# Design review: a minibinder against a Rhodobacterales virulence factor domain-containing protein

The target was a virulence factor domain-containing protein from Rhodobacterales, possibly a single domain of it.

Target sequence: MAQITLVYWRDIPAQIIAGKGRRGVKKPLPERFEQAIDRAAMKIGAKDSDAYLAEWRKVAAGEEPGDDAEAAEAVLARILSDYDTARLRALIANDGWEPPSS

Starting minibinder, 83 residues: GLEDFSPEELRQVFELLAEFERKAEAILEMYKNNEIDNEDFIKKVSRLYAFLVLNEKNSGARQAYKRVHDKYMAKFEAVKAAQ

Predicted structure:
């Protein structure tokens, strides 16, 4: 079992960390996630580093079967499935936040 | 602080600091070459800093990461002012 930590900017995922400490496996997300964060941040006019930095957060996301690398790959696959193009567009349109549910 | 770290923990933090400085220097060069704008610089360096500080519990290490971030923000402001 590997401990999972997710890093978000507002509600947009940015990084997967599997394991503990400074040596945990860090799994980058595809470039479209960073691009979504950049587009959302432009809409709010975050001109200084403090305002932009304040929106980064980490989330304890439980445990995942396998070793750190296997767990990171499984979580990556799940995030890619959950955050399709339509969801990323909706997040951008709502300033990086999940839109209200219907 | 850092004084409480084992040699291995100090090595890990110094490796992260060196990597942060190397990447921030590269981003500053992109800015100097007009490859990225003001907001791009701020976002790119702030993202690197955020990934380090969010995943760090030790106050001394967190302060070391912040010092590098603040150094590069100051360098950025100096370049911006000279343009």
């Amino acid at each position: 079992m590997a401990q999972i930590t997710l890093v978000y900017w507002r509600d947009i995922p940015a990084q997967i960390i599997a394991g503990k400490g400074r040596r945990g496996v860090k799994k980058p997300l595809p470039e479209r996630f960073e691009q979504a964060i950049d587009r959302a941040a432009m809409k709010i006019g975050a001109k200084d580093s403090d305002a932009y930095l304040a929106e980064w957060r980490k989330v304890a996301a439980g445990e995942e079967p396998g070793d750190d690398a296997e767990a990171a790959e499984a979580v990556l696959a799940r995030i890619l499935s959950d955050y399709d193009t339509a969801r990323l567009r909706a997040l951008i349109a709502n300033d990086g936040w999940e839109p209200p549910s219907s | 602080g850092l004084e409480d770290f084992s040699p291995e923990e100090l090595r890990q933090v110094f490796e992260l600091l060196a990597e942060f400085e190397r990447k921030a220097e590269a981003i500053l060069e992109m800015y100097k070459n007009n490859e990225i704008d003001n907001e791009d610089f701020i976002k790119k360096v702030s993202r690197l800093y955020a990934f380090l500080v969010l995943n760090e519990k030790n106050s001394g290490a967190r302060q070391a990461y912040k010092r590098v971030h603040d150094k590069y923000m100051a360098k950025f402001e100096a370049v911006k002012a000279a343009q």

The site on the target combined a helical face (including E34, D38, M42, S49, Y52 and L53), a strand surface (including V7, A14, Q15, I17 and W56) and a loop bearing R22 and R23. All structures and binding effects described here were computed, and none were measured. Each candidate was made from, and compared with, the best design so far, called the template.

## The arginine loop and the helical face

E56W was flagged for a large predicted loss of affinity. In the starting design, E56 sat in a binder loop and formed a salt bridge with target R22. With tryptophan there, the complex could not be modelled with confidence. Losing the charge pair and adding a bulky ring were both plausible causes, and the starting design remained the template.

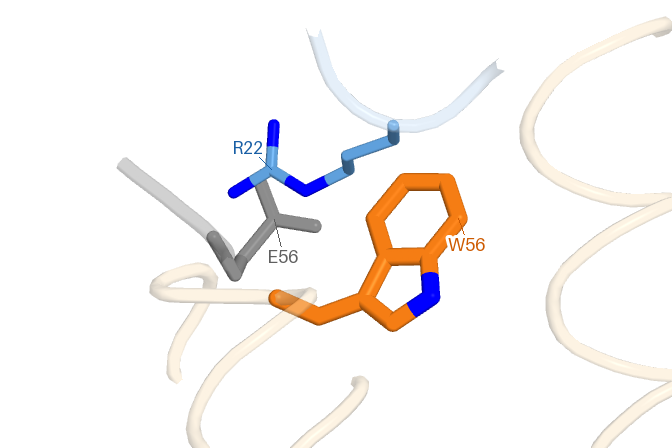
E56W beside target R22, with the old side chain in gray, the new one in orange and the target in blue. Each close-up shows one of several predicted models, with close polar atoms joined by dashes; the description keeps to bonds found in a majority of the models.

When it came to K43E, predicted binding got worse. K43, on binder helix 2, had donated a hydrogen bond to the backbone of target D38 and rested against Y52. Glutamate kept the Y52 contact but lay against target E34, while binder D40 came close to target D38. Repulsion between these acids probably outweighed a new salt bridge from binder K44 to target E34. The replacement was dropped.

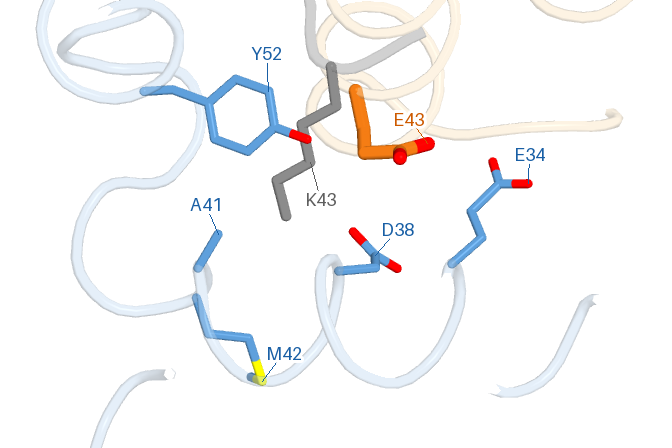
K43E with target E34, D38, A41, M42 and Y52.

The predicted outcome for Y49L was a loss of affinity. The tyrosine on helix 2 had lain against target L53, which the smaller leucine only grazed, suggesting that reach mattered here as well as hydrophobicity. Binder K43 also lost its hydrogen bond to the target backbone, although binder R47 gained a salt bridge with target E34. The template kept Y49.

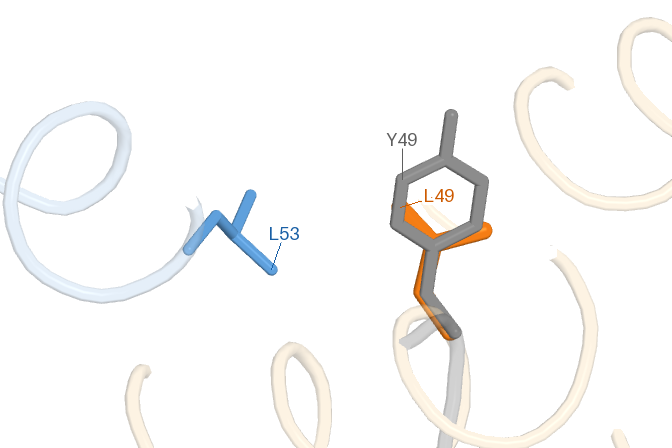
Y49L with target L53.

K43R was assessed as probably a better binder. Where lysine had bonded to the backbone of target D38, arginine lay along that residue and formed a salt bridge with its side chain, still touching target Y52. Its longer reach and broad guanidinium group likely suited an acid and an aromatic ring lying close together. This candidate became the template.

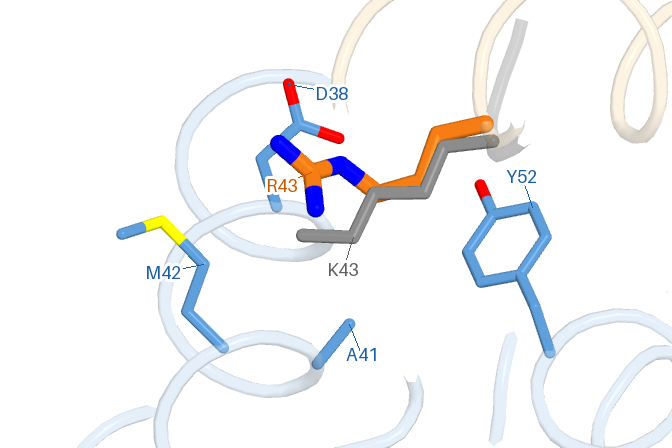
K43R with target D38, A41, M42 and Y52.

## The margins of helix 2

The takeaway for L48E was that modelled binding improved. Neither leucine nor glutamate at this helix 2 position held a steady contact with the target. Binder R43 gained contact with target M42, but the contacts did not explain how the replacement helped. L48E was carried forward alongside K43R.

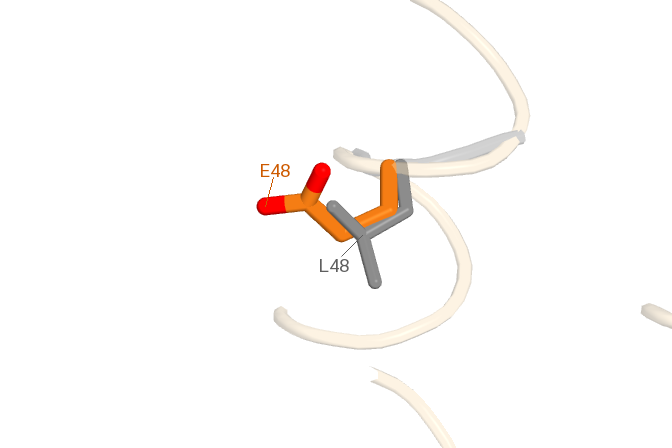
L48E, with no target residue near enough to be drawn.

There was reason to expect that N55H made binding weaker. N55, at the end of helix 2, had touched target I17. Histidine kept that contact, reached target K58 and hydrogen-bonded to Q15, while binder L54 picked up target V7. Further along the helix, however, binder E39, R43 and S46 lost their respective interactions with target K47, M42 and S49. Fitting the ring at one end may have unsettled the other, and N55 was retained.

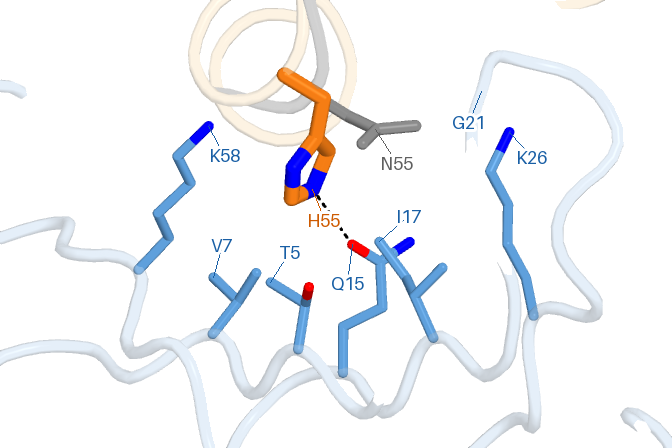
N55H among target residues including Q15, I17, G21 and K58.

## Helix 1 and the arginine loop

F5Y/Q12N was flagged for a possible loss of affinity. Binder F5, in the loop before helix 1, had leaned on target R22, and Q12, within that helix, on both R22 and R23. Both new side chains hydrogen-bonded to R22, as did binder Y65, but N12 no longer reached R23. Binder V13 and L16 also came away from R22, and binder N55 from target I17. The added hydrogen bonds apparently did not repay the lost packing, though neither replacement could be blamed alone. Neither was kept.

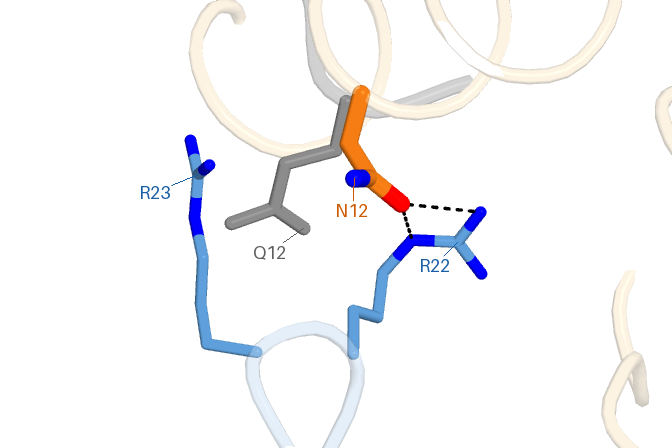
Q12N with target R22 and R23.

As for E9D, predicted binding stayed about where it was. The glutamate on helix 1 had only brushed target R22, whereas aspartate formed a salt bridge with it. Surface charge pairs often gain little once the cost of shedding water is paid, which may have applied here. The template kept E9.

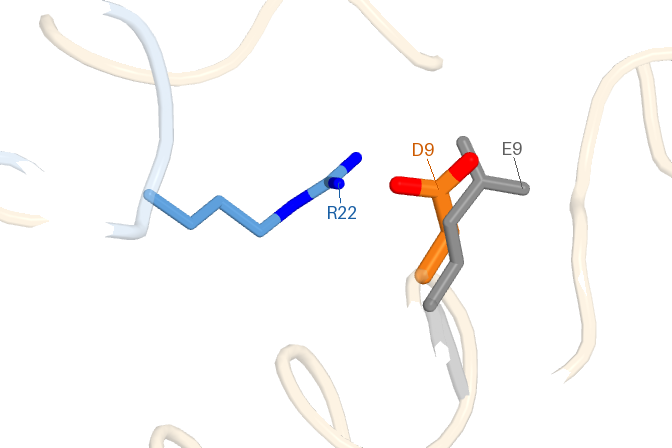
E9D with target R22.

## Helix 2 against the strands

For F51D, the predicted outcome was a large loss of affinity. Binder F51 had nestled among target V7, A14, Q15 and W56, and with aspartate no reliable binding arrangement emerged. A short, charged side chain would be expected to cover this largely nonpolar patch poorly and to be costly to bury. The candidate was set aside.

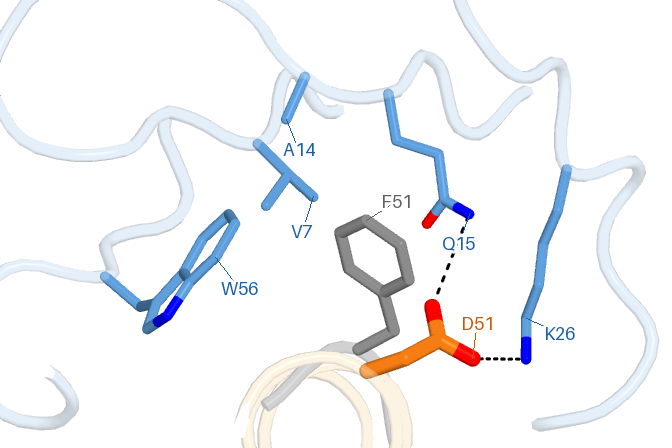
F51D with target V7, A14, Q15, K26 and W56.

A50L came out as probably a much worse binder. Binder A50 had sat against target W56, and leucine touched both W56 and L53. Yet binder L54 shifted from target W56 and R57 to K58, and binder N55 lost target I17. The likely reading was that alanine allowed a close approach of the helix that leucine obstructed. A50 stayed.

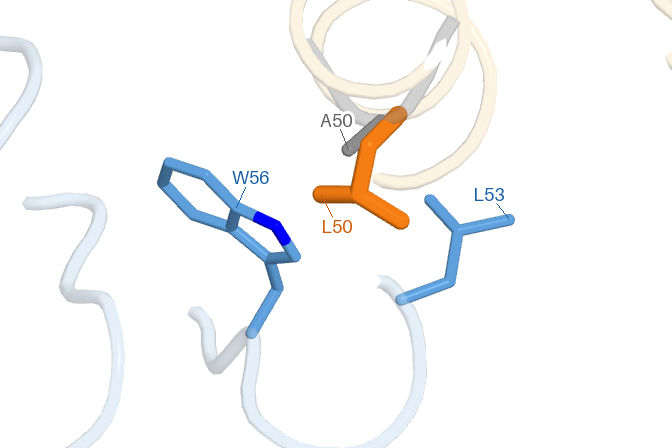
A50L with target L53 and W56.

## Helix 2 against the helical face

The takeaway for R43I was that computed binding deteriorated sharply. Isoleucine made nonpolar contacts with target A41, M42 and Y52 but gave up arginine's salt bridge and packing with D38. Binder S46 and H69 also lost their hydrogen bonds to target S49, and binder E39 left target K47. Taken with the lysine and glutamate variants, this pointed to a preference for a long, positive side chain. R43 was retained.

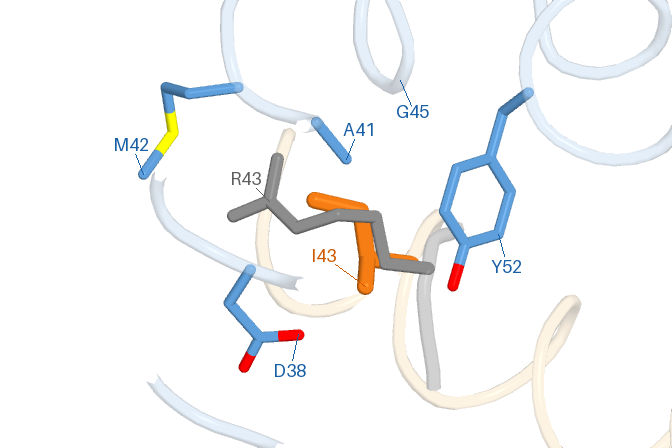
R43I with target D38, A41, M42, G45 and Y52.

There was reason to expect that S46L made binding neither appreciably stronger nor weaker. Binder S46 had hydrogen-bonded to target S49 and touched Y52 and L53, whereas leucine simply lay against S49 and Y52. Binder I42, R43 and N55 lost contact with target S49, M42 and I17, respectively. Leucine's larger nonpolar surface may have offset these losses. The template was unchanged.

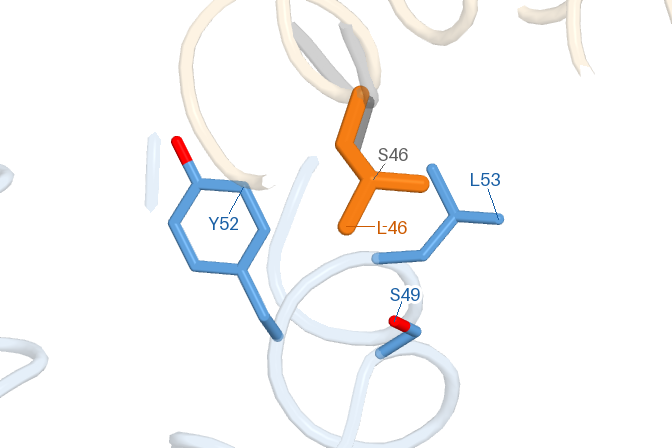
S46L with target S49, Y52 and L53.

K44S was flagged for a possible drop in affinity. Binder K44 had formed a salt bridge with target E34, while the short, neutral serine made no lasting target contact. Binder R47 paired with E34 instead, apparently without making up the difference, so K44 was kept.

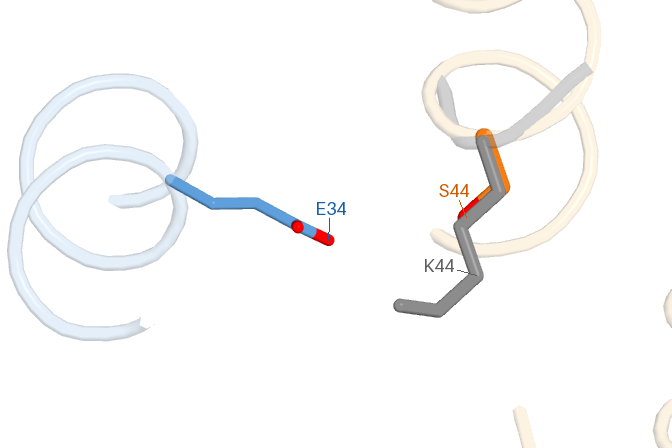
K44S with target E34.

## Around target W56, E34 and D38

When it came to F51Y, modelled binding got worse. Tyrosine preserved phenylalanine's contacts with target V7, Q15 and W56 but lost A14, and binder R47 again formed a salt bridge with target E34. The penalty was smaller than for aspartate, consistent with a patch that favored a ring but accommodated an added hydroxyl poorly. F51 remained.

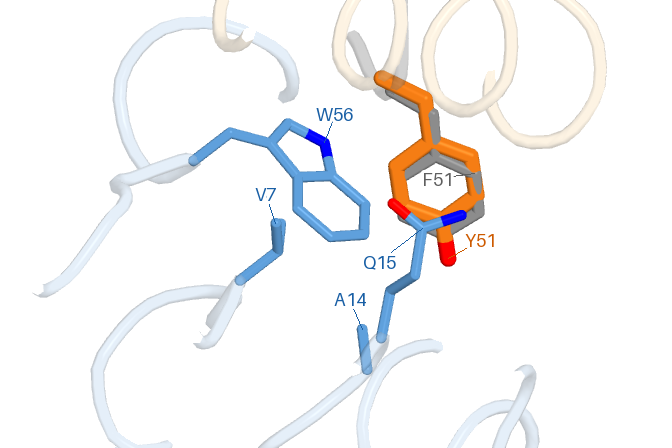
F51Y with target V7, A14, Q15 and W56.

The predicted outcome for F5L/D40K was a gain of affinity. On binder helix 2, D40 had placed a negative charge near target D38, and lysine turned that repulsion into a salt bridge. In the binder's opening loop, leucine scarcely reached target R22, where phenylalanine had rested, while binder E9 gained a salt bridge with R22. The charge reversal was a plausible explanation, but neither replacement was tested alone. Both entered the template.

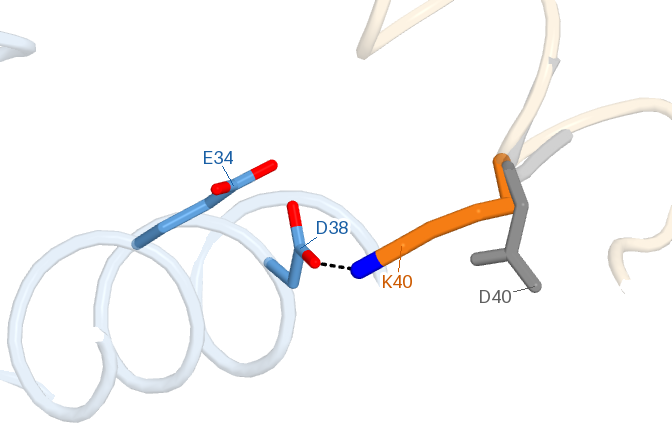
D40K with target E34 and D38.

R47F was assessed as probably a far worse binder. R47, on helix 2, had lain against target E34 and W56. Phenylalanine kept both and added target A14, and binder I42 gained target D48, so lost contacts could not explain the result. Removing a positive charge beside E34, or imposing a rigid ring there, may have been responsible. The replacement was dropped.

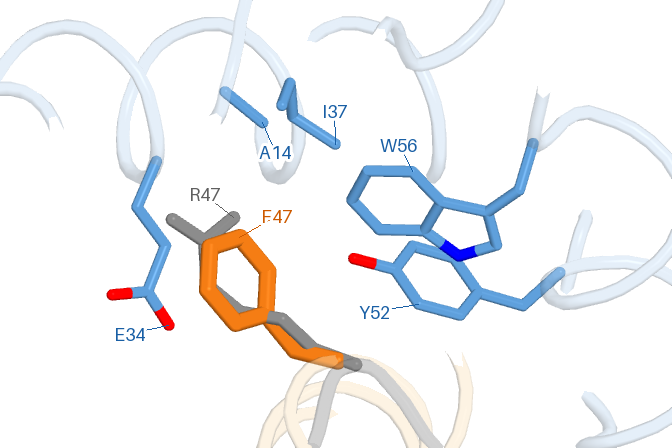
R47F with target A14, E34, I37, Y52 and W56.

## The whole interface

The best design in the series carried F5L/D40K/K43R/L48E and was predicted to bind far better than the start, with a confidently modelled interface.

Final sequence: GLEDLSPEELRQVFELLAEFERKAEAILEMYKNNEIDNEKFIRKVSREYAFLVLNEKNSGARQAYKRVHDKYMAKFEAVKAAQ

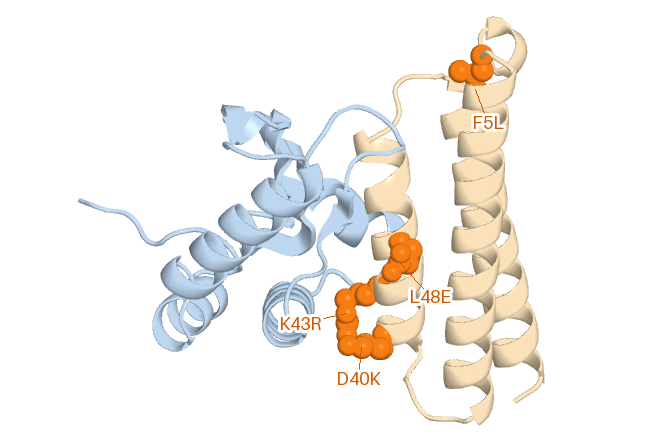
The final complex, with the target in pale blue, the binder in pale orange and the side chains that differ from the start as orange spheres.

The predictions favored a binder whose helix 2 carried most of the interface. Opposite target E34 and D38, they favored long, positive side chains: arginine at binder positions 43 and 47, lysine at 44 and, on the evidence of a paired replacement, lysine at 40. Around target L53 and W56, they favored a close fit, with tyrosine at binder position 49, a small alanine at 50 and a nonpolar phenylalanine ring at 51. Glutamate was preferred at binder position 56, facing target R22, and at 48 for reasons the contacts left open. Asparagine outranked histidine at 55, while positions 9 and 46 each tolerated the one alternative tried.

The predictions argued against an acid or a branched hydrophobe at binder position 43, extra bulk at 50, polarity at 51, and aromatic rings in place of the charges at 47 and 56. They also gave little reason to pursue an extra hydrogen bond when it came with lost packing elsewhere along the interface.